User: A tryptophan sits on a strand of my target, near a leucine and several lysines. The target is 3176_t:CDS:1 from Paraglomus, possibly a single domain of it, and I have a 63-residue minibinder for that surface.

Target: MSNQPSAARVVIHLLSKFGPQTTQQLHKHVIQFPTLGSTTYLKRKVLVHMSGQGLITKRKASKEELSEKGYPPATLMWFWYLNQKKIDGEKYKNMPGEDEVDEAVKQVDKDLTKLMKTKLEAKEMDYRIRDEKRSNGKFSKRFFEDKRQLRSDID

Starting binder: SEEEMMEEIEILFVQNEIELKSILKEFLKEGPSKESKKKFKMEVKFKMDDLLENIEDVLKEYQ

Modelled complex:
């Protein structure tokens, strides 16, 4: 079993290979790259953390860019762009699973792993709440609030 | 300006309408089945999510 490349490496790979893309266009590759997750996960966690590290920037596409891609001139689209001053896209163009990655990419991977760990802890808390309710019939109001918040973060 | 913001929002709705009409035409051409209905719902959801994201970007641009 080969290791699946992290979502951050996949996004860099896709932007390097195919150029600037919308969030929805990036997500179309989820069948090939399952680490991209849901549209919500990609939008709210992956791209936000990558942008926070300065790896990518979202901006409105110019008329020239839209024309080159075959879109009507009045089209409005916001693309994600690699910050090529901070990351060498050629390094990721053909090999999204490359072992050596930039420190900023490693930081995104670390942050996303931390989020997944928190999500697992929320599931364990939910399981304990159900076990306590079944055995004693009592339940902490605080656990319901934690469960609801963590569930909204999963996507 | 508020006028520019409203113009961009109107463009986004026109773009979305054109895409949804295309999705509907393909669905009607294929005919209703359990599989084609599922595909239609997913494609519509995809385009509605895209519209909402673009509206958020317009609102952010003019804040």

How do they meet?

Model: Every structure here is modelled, and every effect on binding is an estimate untested by experiment. The tryptophan is target W78, touched by N54, D57 and V58 on the binder's second helix. On its first helix, E8, I11 and L12 gather around target L76. Acidic binder residues pair with target K43, K58 and K60.

User: For the first step, are the binder replacements V58Y and E61F good or bad for binding?

Model: Very bad, by prediction. On the second helix, V58 rests against target W78 and E61 pairs with target K60. With two aromatics there, the binder has no reliable placement. Crowding or the lost charge could be responsible. The start remains the running best.

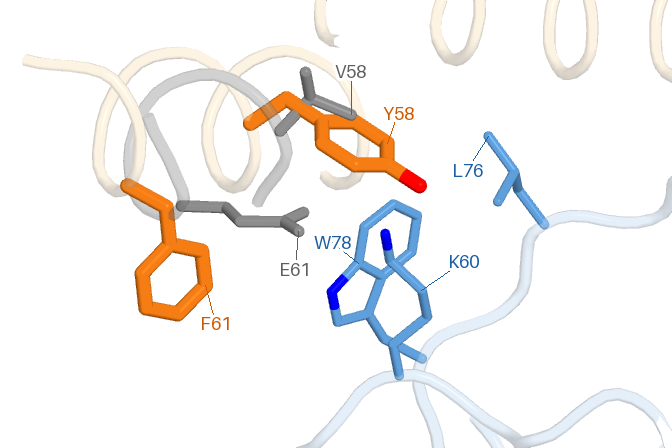
E61F and V58Y on the earlier pose near target K60, L76 and W78, with old side chains gray, new ones orange and target residues blue. These views use one predicted model apiece and draw its polar contacts as dashes; a bond that most other predictions lack is treated as absent in the text.

User: Hypothetically, would E7R, V14S, D50E and D57N make binding worse or better?

Model: Better, in the model, and all four carry forward. First-helix positions 7 and 14 have no lasting contact before or after, and position 50 keeps touching target Q24. N57 exchanges a salt bridge with target K58 for a hydrogen bond while staying against W78. These contacts don't clearly explain the gain.

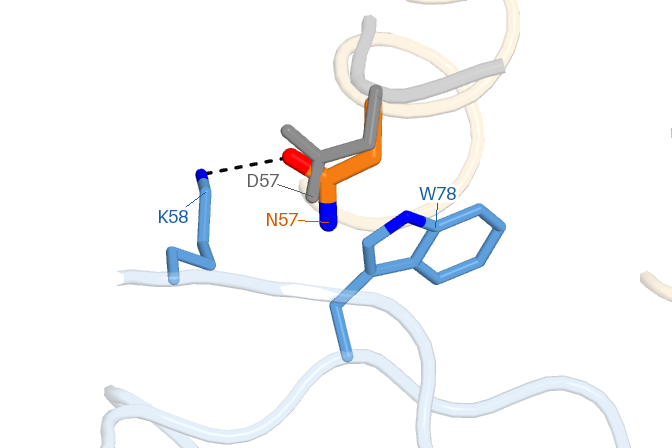
D57N beside target K58 and W78.

User: Does the K37I, K47A variant lose or gain affinity relative to the running best?

Model: It is predicted to lose a great deal, so it is dropped. Two second-helix lysines become nonpolar, but neither position holds onto the target in either form, leaving the loss unexplained.

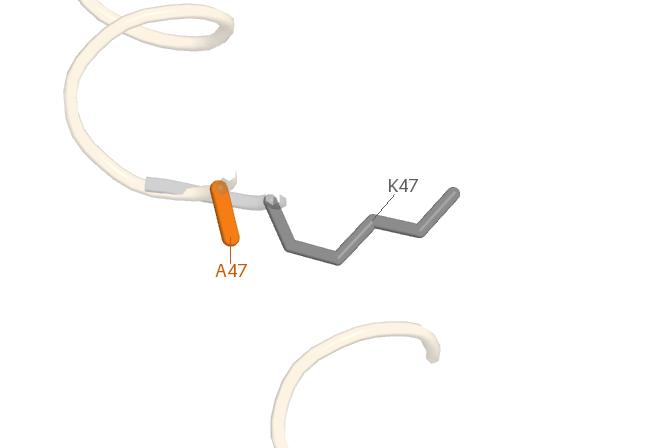
K47A, with no target residue close enough to draw.

User: Can you tell me whether K21I, L28K and K37I improve or worsen binding?

Model: They sharply worsen predicted binding. None of these positions engages the target before or after. A lysine in place of first-helix L28 might disturb the binder's own packing, but this step cannot separate the three.

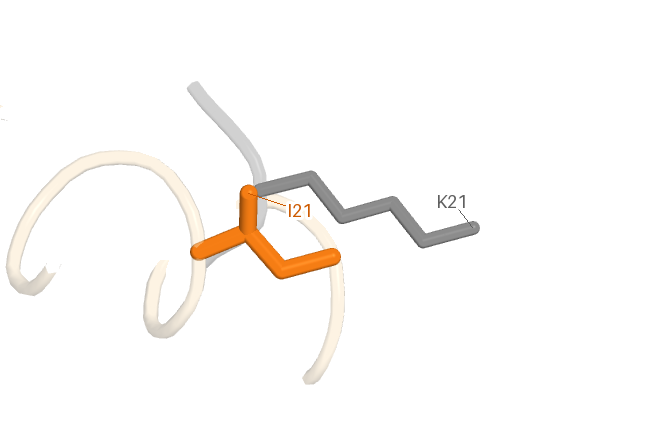
K21I, with no target residue in drawing range.

User: Good or bad for binding: S22A, K47A and Y62H?

Model: Good, as modelled, and this becomes the running best. A47 now grazes target Q24, while positions 22 and 62 stay out of contact. The binder shifts, giving up the salt bridge from E8 to target K60. Its first helix reaches a target helix, where R7 lies against Y127 and E3 pairs with R134, though close to the like-charged D131. That added surface may explain the gain, but no single replacement can take credit.

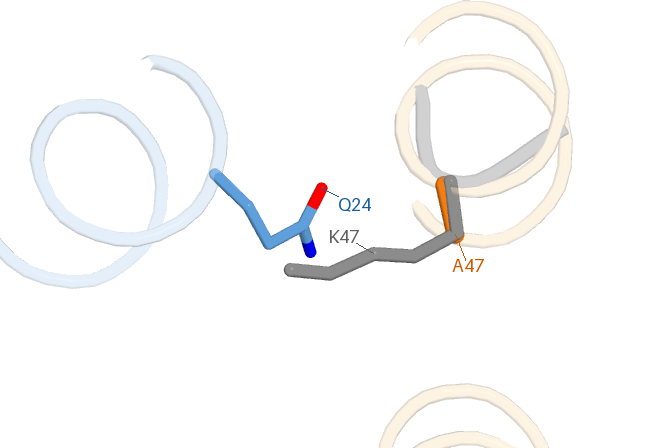
K47A near target Q24, with the old binder laid onto the new pose.

User: Would E3I, Q15E and E50Y make this binder worse or better?

Model: Much worse, by prediction, with no dependable pose. In the running best, E3 and E50 pair with target R134 and R44, which neither replacement can do. Q15 hydrogen-bonds to the backbone of target L76 and lies against M116 and L120, greasy surroundings that probably suit a neutral amide better than a charge.

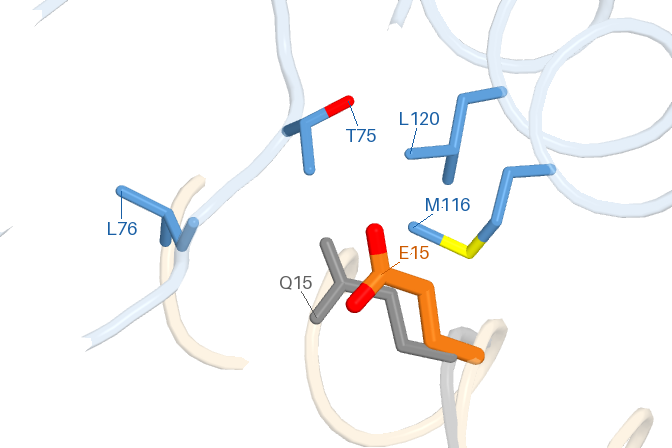
Q15E on the earlier pose, with target T75, L76, M116 and L120.

User: With R7Y, E10L and E43N, is affinity lost or gained?

Model: A large loss is expected. Binder R7 and E10 both hydrogen-bond to target Y127, R7 also pairs with D131, and second-helix E43 bonds to target H27. None of the new residues keeps a contact, and the binder shifts. This suggests that polar groups of the right reach help secure the pose.

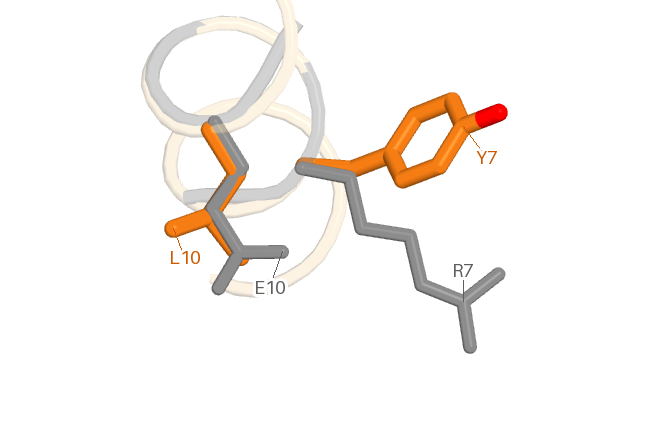
R7Y and E10L, with the old binder laid onto the new pose.

User: Do E17S, E19D and D49S improve or worsen binding?

Model: They worsen it greatly in the model. On the first helix, E17 and E19 lose salt bridges to target K119 and K28. Aspartate keeps the charge but may be too short. Position 49 leaves target R44 and hydrogen-bonds to target K43, while the shifted binder loses its R7 packing against Y127.

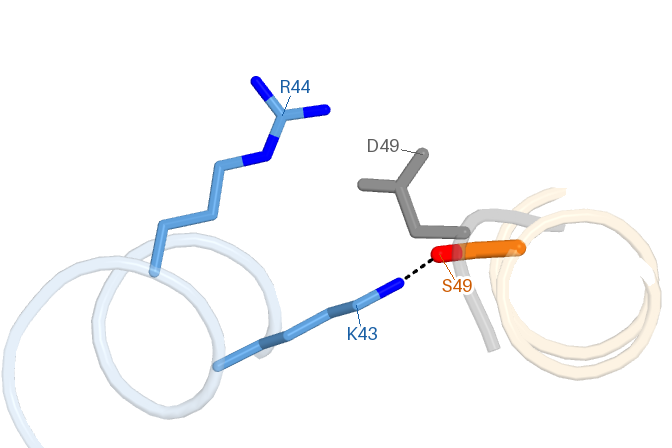
D49S with target K43 and R44.

User: Are S14D and F46Y good or bad for binding?

Model: Bad, according to the prediction. Position 14 loses its contact with target K119. Second-helix F46 nestles among target T23, Q24, H27 and R44, whereas tyrosine hydrogen-bonds to H27 and trades T23 and R44 for K28 and T39. The pose shifts and E3 leaves target R134, so a new hydrogen bond need not mean a better interface.

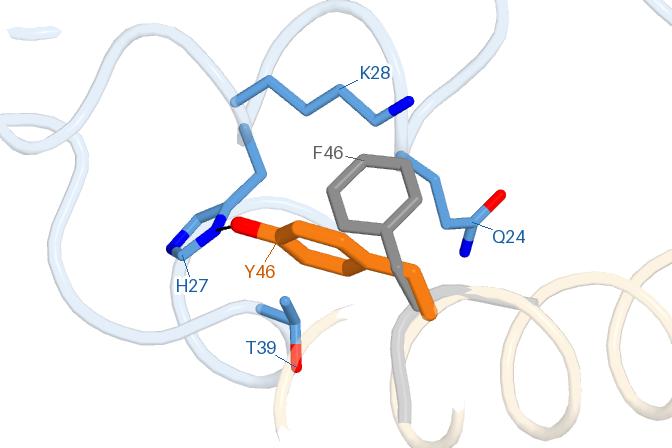
F46Y with target Q24, H27, K28 and T39, the old binder laid onto the new pose.

User: Hypothetically, would S14V, I18F and P32A make binding worse or better?

Model: Far worse, as computed. First-helix I18 fits against target L115, M116 and K119, with S14 also touching K119. Both positions lose contact as the binder moves, perhaps because the larger side chains fit poorly. Position 32, in the loop, makes no lasting contact either way.

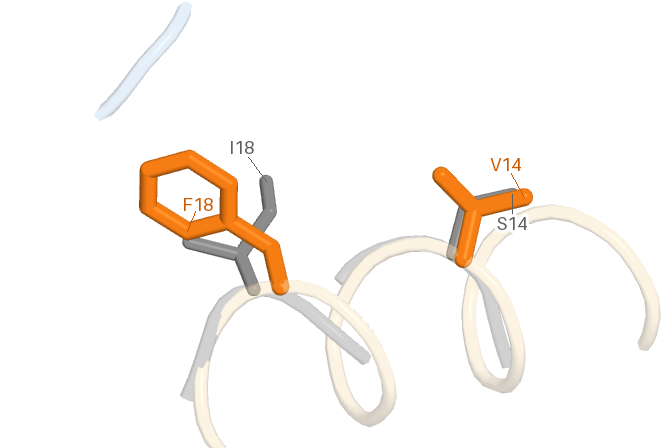
I18F and S14V, with the old binder laid onto the new pose.

User: Does the variant with E3Q, I18M, E19D and N54V lose or gain affinity?

Model: Its predicted affinity falls steeply. Q3 loses target R134, M18 leaves the patch around target L115 and M116, and D19 merely brushes target Q24, without the salt bridge to K28. V54 still touches target W78, so the damage appears to lie mainly along the first helix.

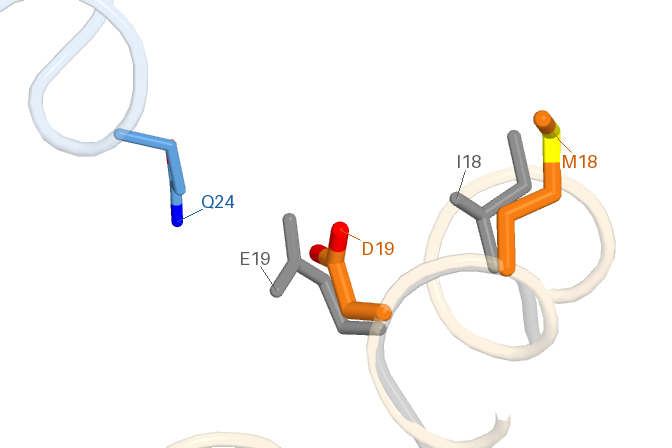
I18M and E19D with target Q24, the old binder laid onto the new pose.

User: Can you tell me whether E3M, R7A, A47S and E61Q improve or worsen binding?

Model: They severely worsen modelled binding, and no trustworthy pose emerges. E3, R7 and E61 form salt bridges with target R134, D131 and K60, whereas A47 only skims Q24. Removing those charges together plausibly loosens the binder at separate parts of the site.

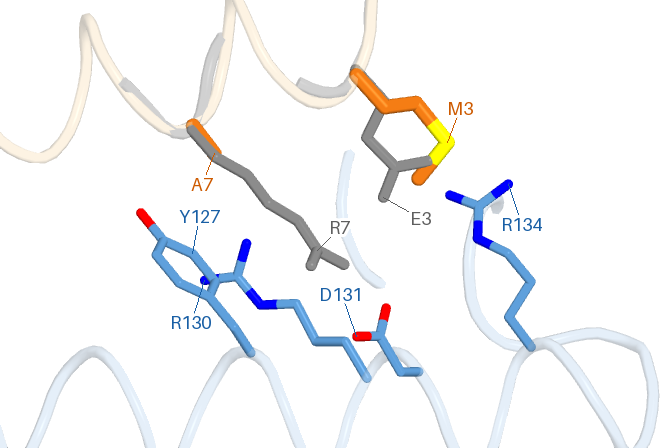
R7A and E3M on the earlier pose, with target Y127, R130, D131 and R134.

User: Good or bad for binding: K21I and K37I?

Model: Good, by prediction, and both join the running best. First-helix K21 sits near target K119, so removing its charge may relieve repulsion. Neither isoleucine makes a lasting target contact, but E19 gains packing against target K28. The same pair fares badly in the earlier step with L28K, though the parent design also differs there, so L28K cannot be blamed outright.

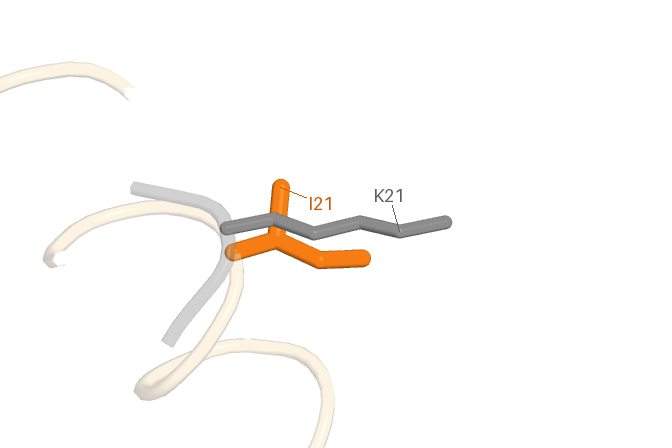
K21I, with no target residue near enough to show.

User: Would E3Q, R7H, E8Q and E61L make binding worse or better?

Model: Much worse, in the model. Q3 still hydrogen-bonds to target R134, H7 touches target Y127 and bonds to E124, and Q8 stays on target L76. Yet the salt bridges to target R134, D131 and K60 vanish, along with E10's hydrogen bond to Y127. Neutral contacts seem a poor substitute for these charge pairs.

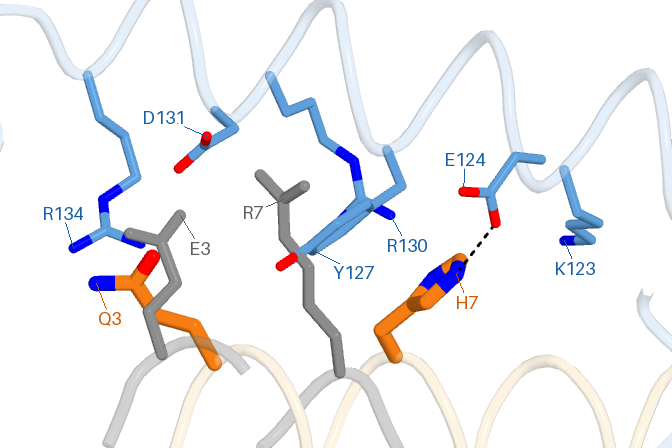
R7H and E3Q with target E124, Y127, D131 and R134 among the residues drawn.

User: Do E10A, S14Y and N54I bring a loss or gain of affinity?

Model: A large predicted loss, with no settled placement. Alanine cannot reproduce E10's hydrogen bond to target Y127 or its salt bridge to R130. Tyrosine may crowd target K119 where the small S14 fits, and isoleucine puts a branched side chain where N54 meets target W78. Any of these could contribute.

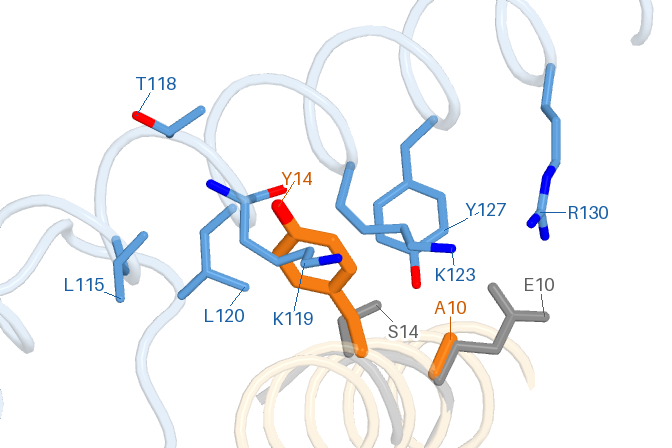
E10A and S14Y on the earlier pose, with target residues including K119, K123, Y127 and R130.

User: Do E3K, I11V, E43K and E50F improve or worsen binding?

Model: They are expected to worsen it greatly, and the binder sits differently. I11 spans target A74, L76, L120, K123 and Y127, but the smaller valine keeps only L76. The reversed charges at positions 3 and 43 lose target R134 and H27. F50 lies against target T22, Q24 and M77, giving up glutamate's salt bridge to R44 and hydrogen bond to the Q24 backbone.

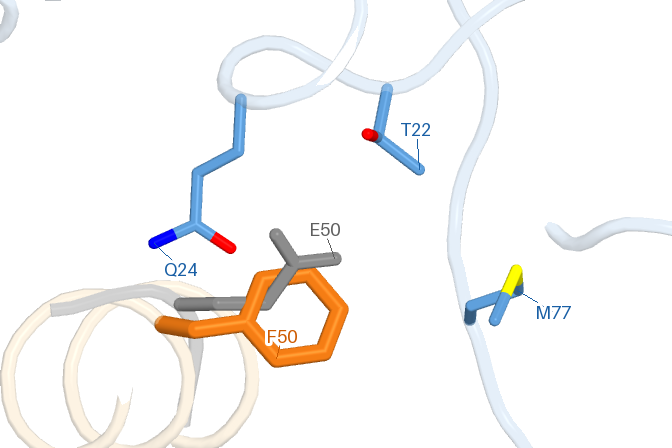
E50F with target T22, Q24 and M77, the old binder laid onto the new pose.

User: Are E3I, F46M, D49Q and N54D good or bad for binding?

Model: Very bad, as predicted, leaving the pose uncertain. I3 cannot pair with target R134, methionine lacks the ring that F46 sets between target H27 and R44, and D54 brings a charge to the position beside target W78. D49 hardly reaches R44, making it a less obvious suspect.

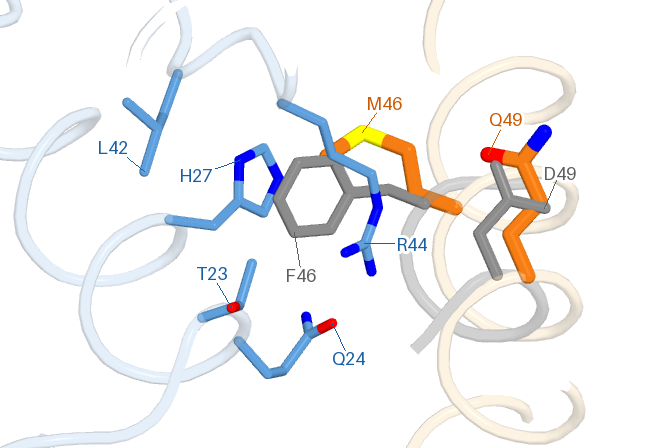
F46M and D49Q on the earlier pose, with target T23, Q24, H27, L42 and R44.

User: Hypothetically, would I18V, F46N and E61W make binding worse or better?

Model: Far worse, by prediction, again without a reliable pose. Valine offers less surface than I18 to target L115 and M116, asparagine replaces F46's broad ring with a small polar group, and tryptophan cannot form E61's salt bridge to target K60. Their separate costs are unknown.

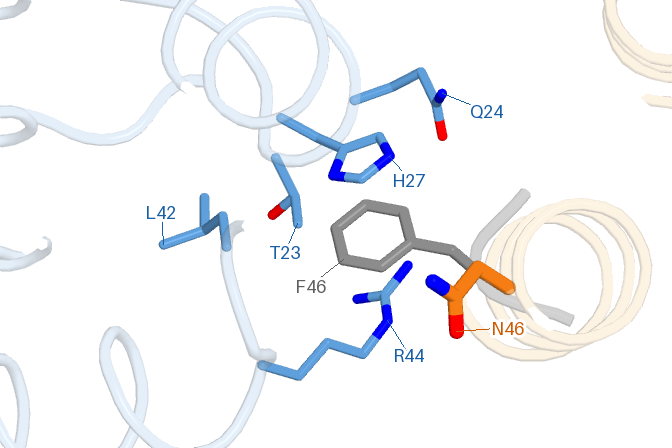
F46N on the earlier pose, with target T23, Q24, H27, L42 and R44.

User: Which design is best overall?

Model: The one carrying E7R, V14S, K21I, S22A, K37I, K47A, D50E, D57N and Y62H. It is predicted to bind far better than the start, and its interface is modelled with confidence.

Final binder: SEEEMMREIEILFSQNEIELIAILKEFLKEGPSKESIKKFKMEVKFAMDELLENIENVLKEHQ

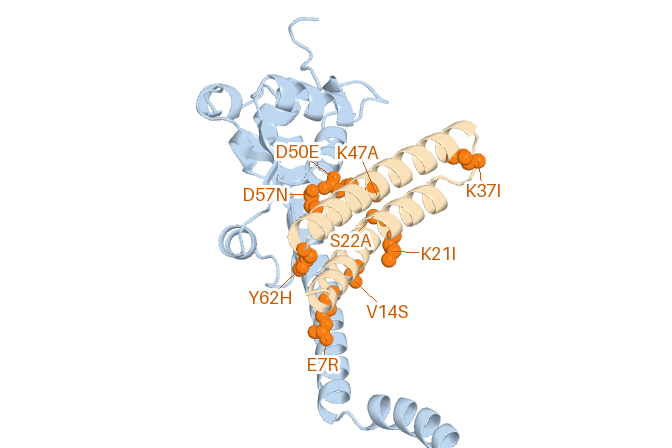
The final complex, with the target pale blue, the binder pale orange and side chains that differ from the start as orange spheres.

User: What does this target want from a binder?

Model: Because the replacements come in groups, each preference is an inference. The predictions favor a closely fitted nonpolar center: isoleucine at binder position 11 between target L76 and Y127, isoleucine at 18 against target L115 and M116, and phenylalanine at 46 between target H27 and R44. Nearby, they favor a small serine at 14 and a neutral glutamine at 15, while binder N54, N57 and V58 cover target W78.

Around that center, they favor matched charges. Binder E3, R7 and E10 meet target R134, D131 and R130, and glutamates at 17, 19, 50 and 61 meet target K119, K28, R44 and K60. Binder E53 bridges target R44 and K58, and E43 hydrogen-bonds to target H27. The predictions argue against neutralizing, shortening or reversing these charged side chains, adding bulk at 14 or 18, replacing the phenylalanine at 46, or leaving a lysine at 21 beside target K119.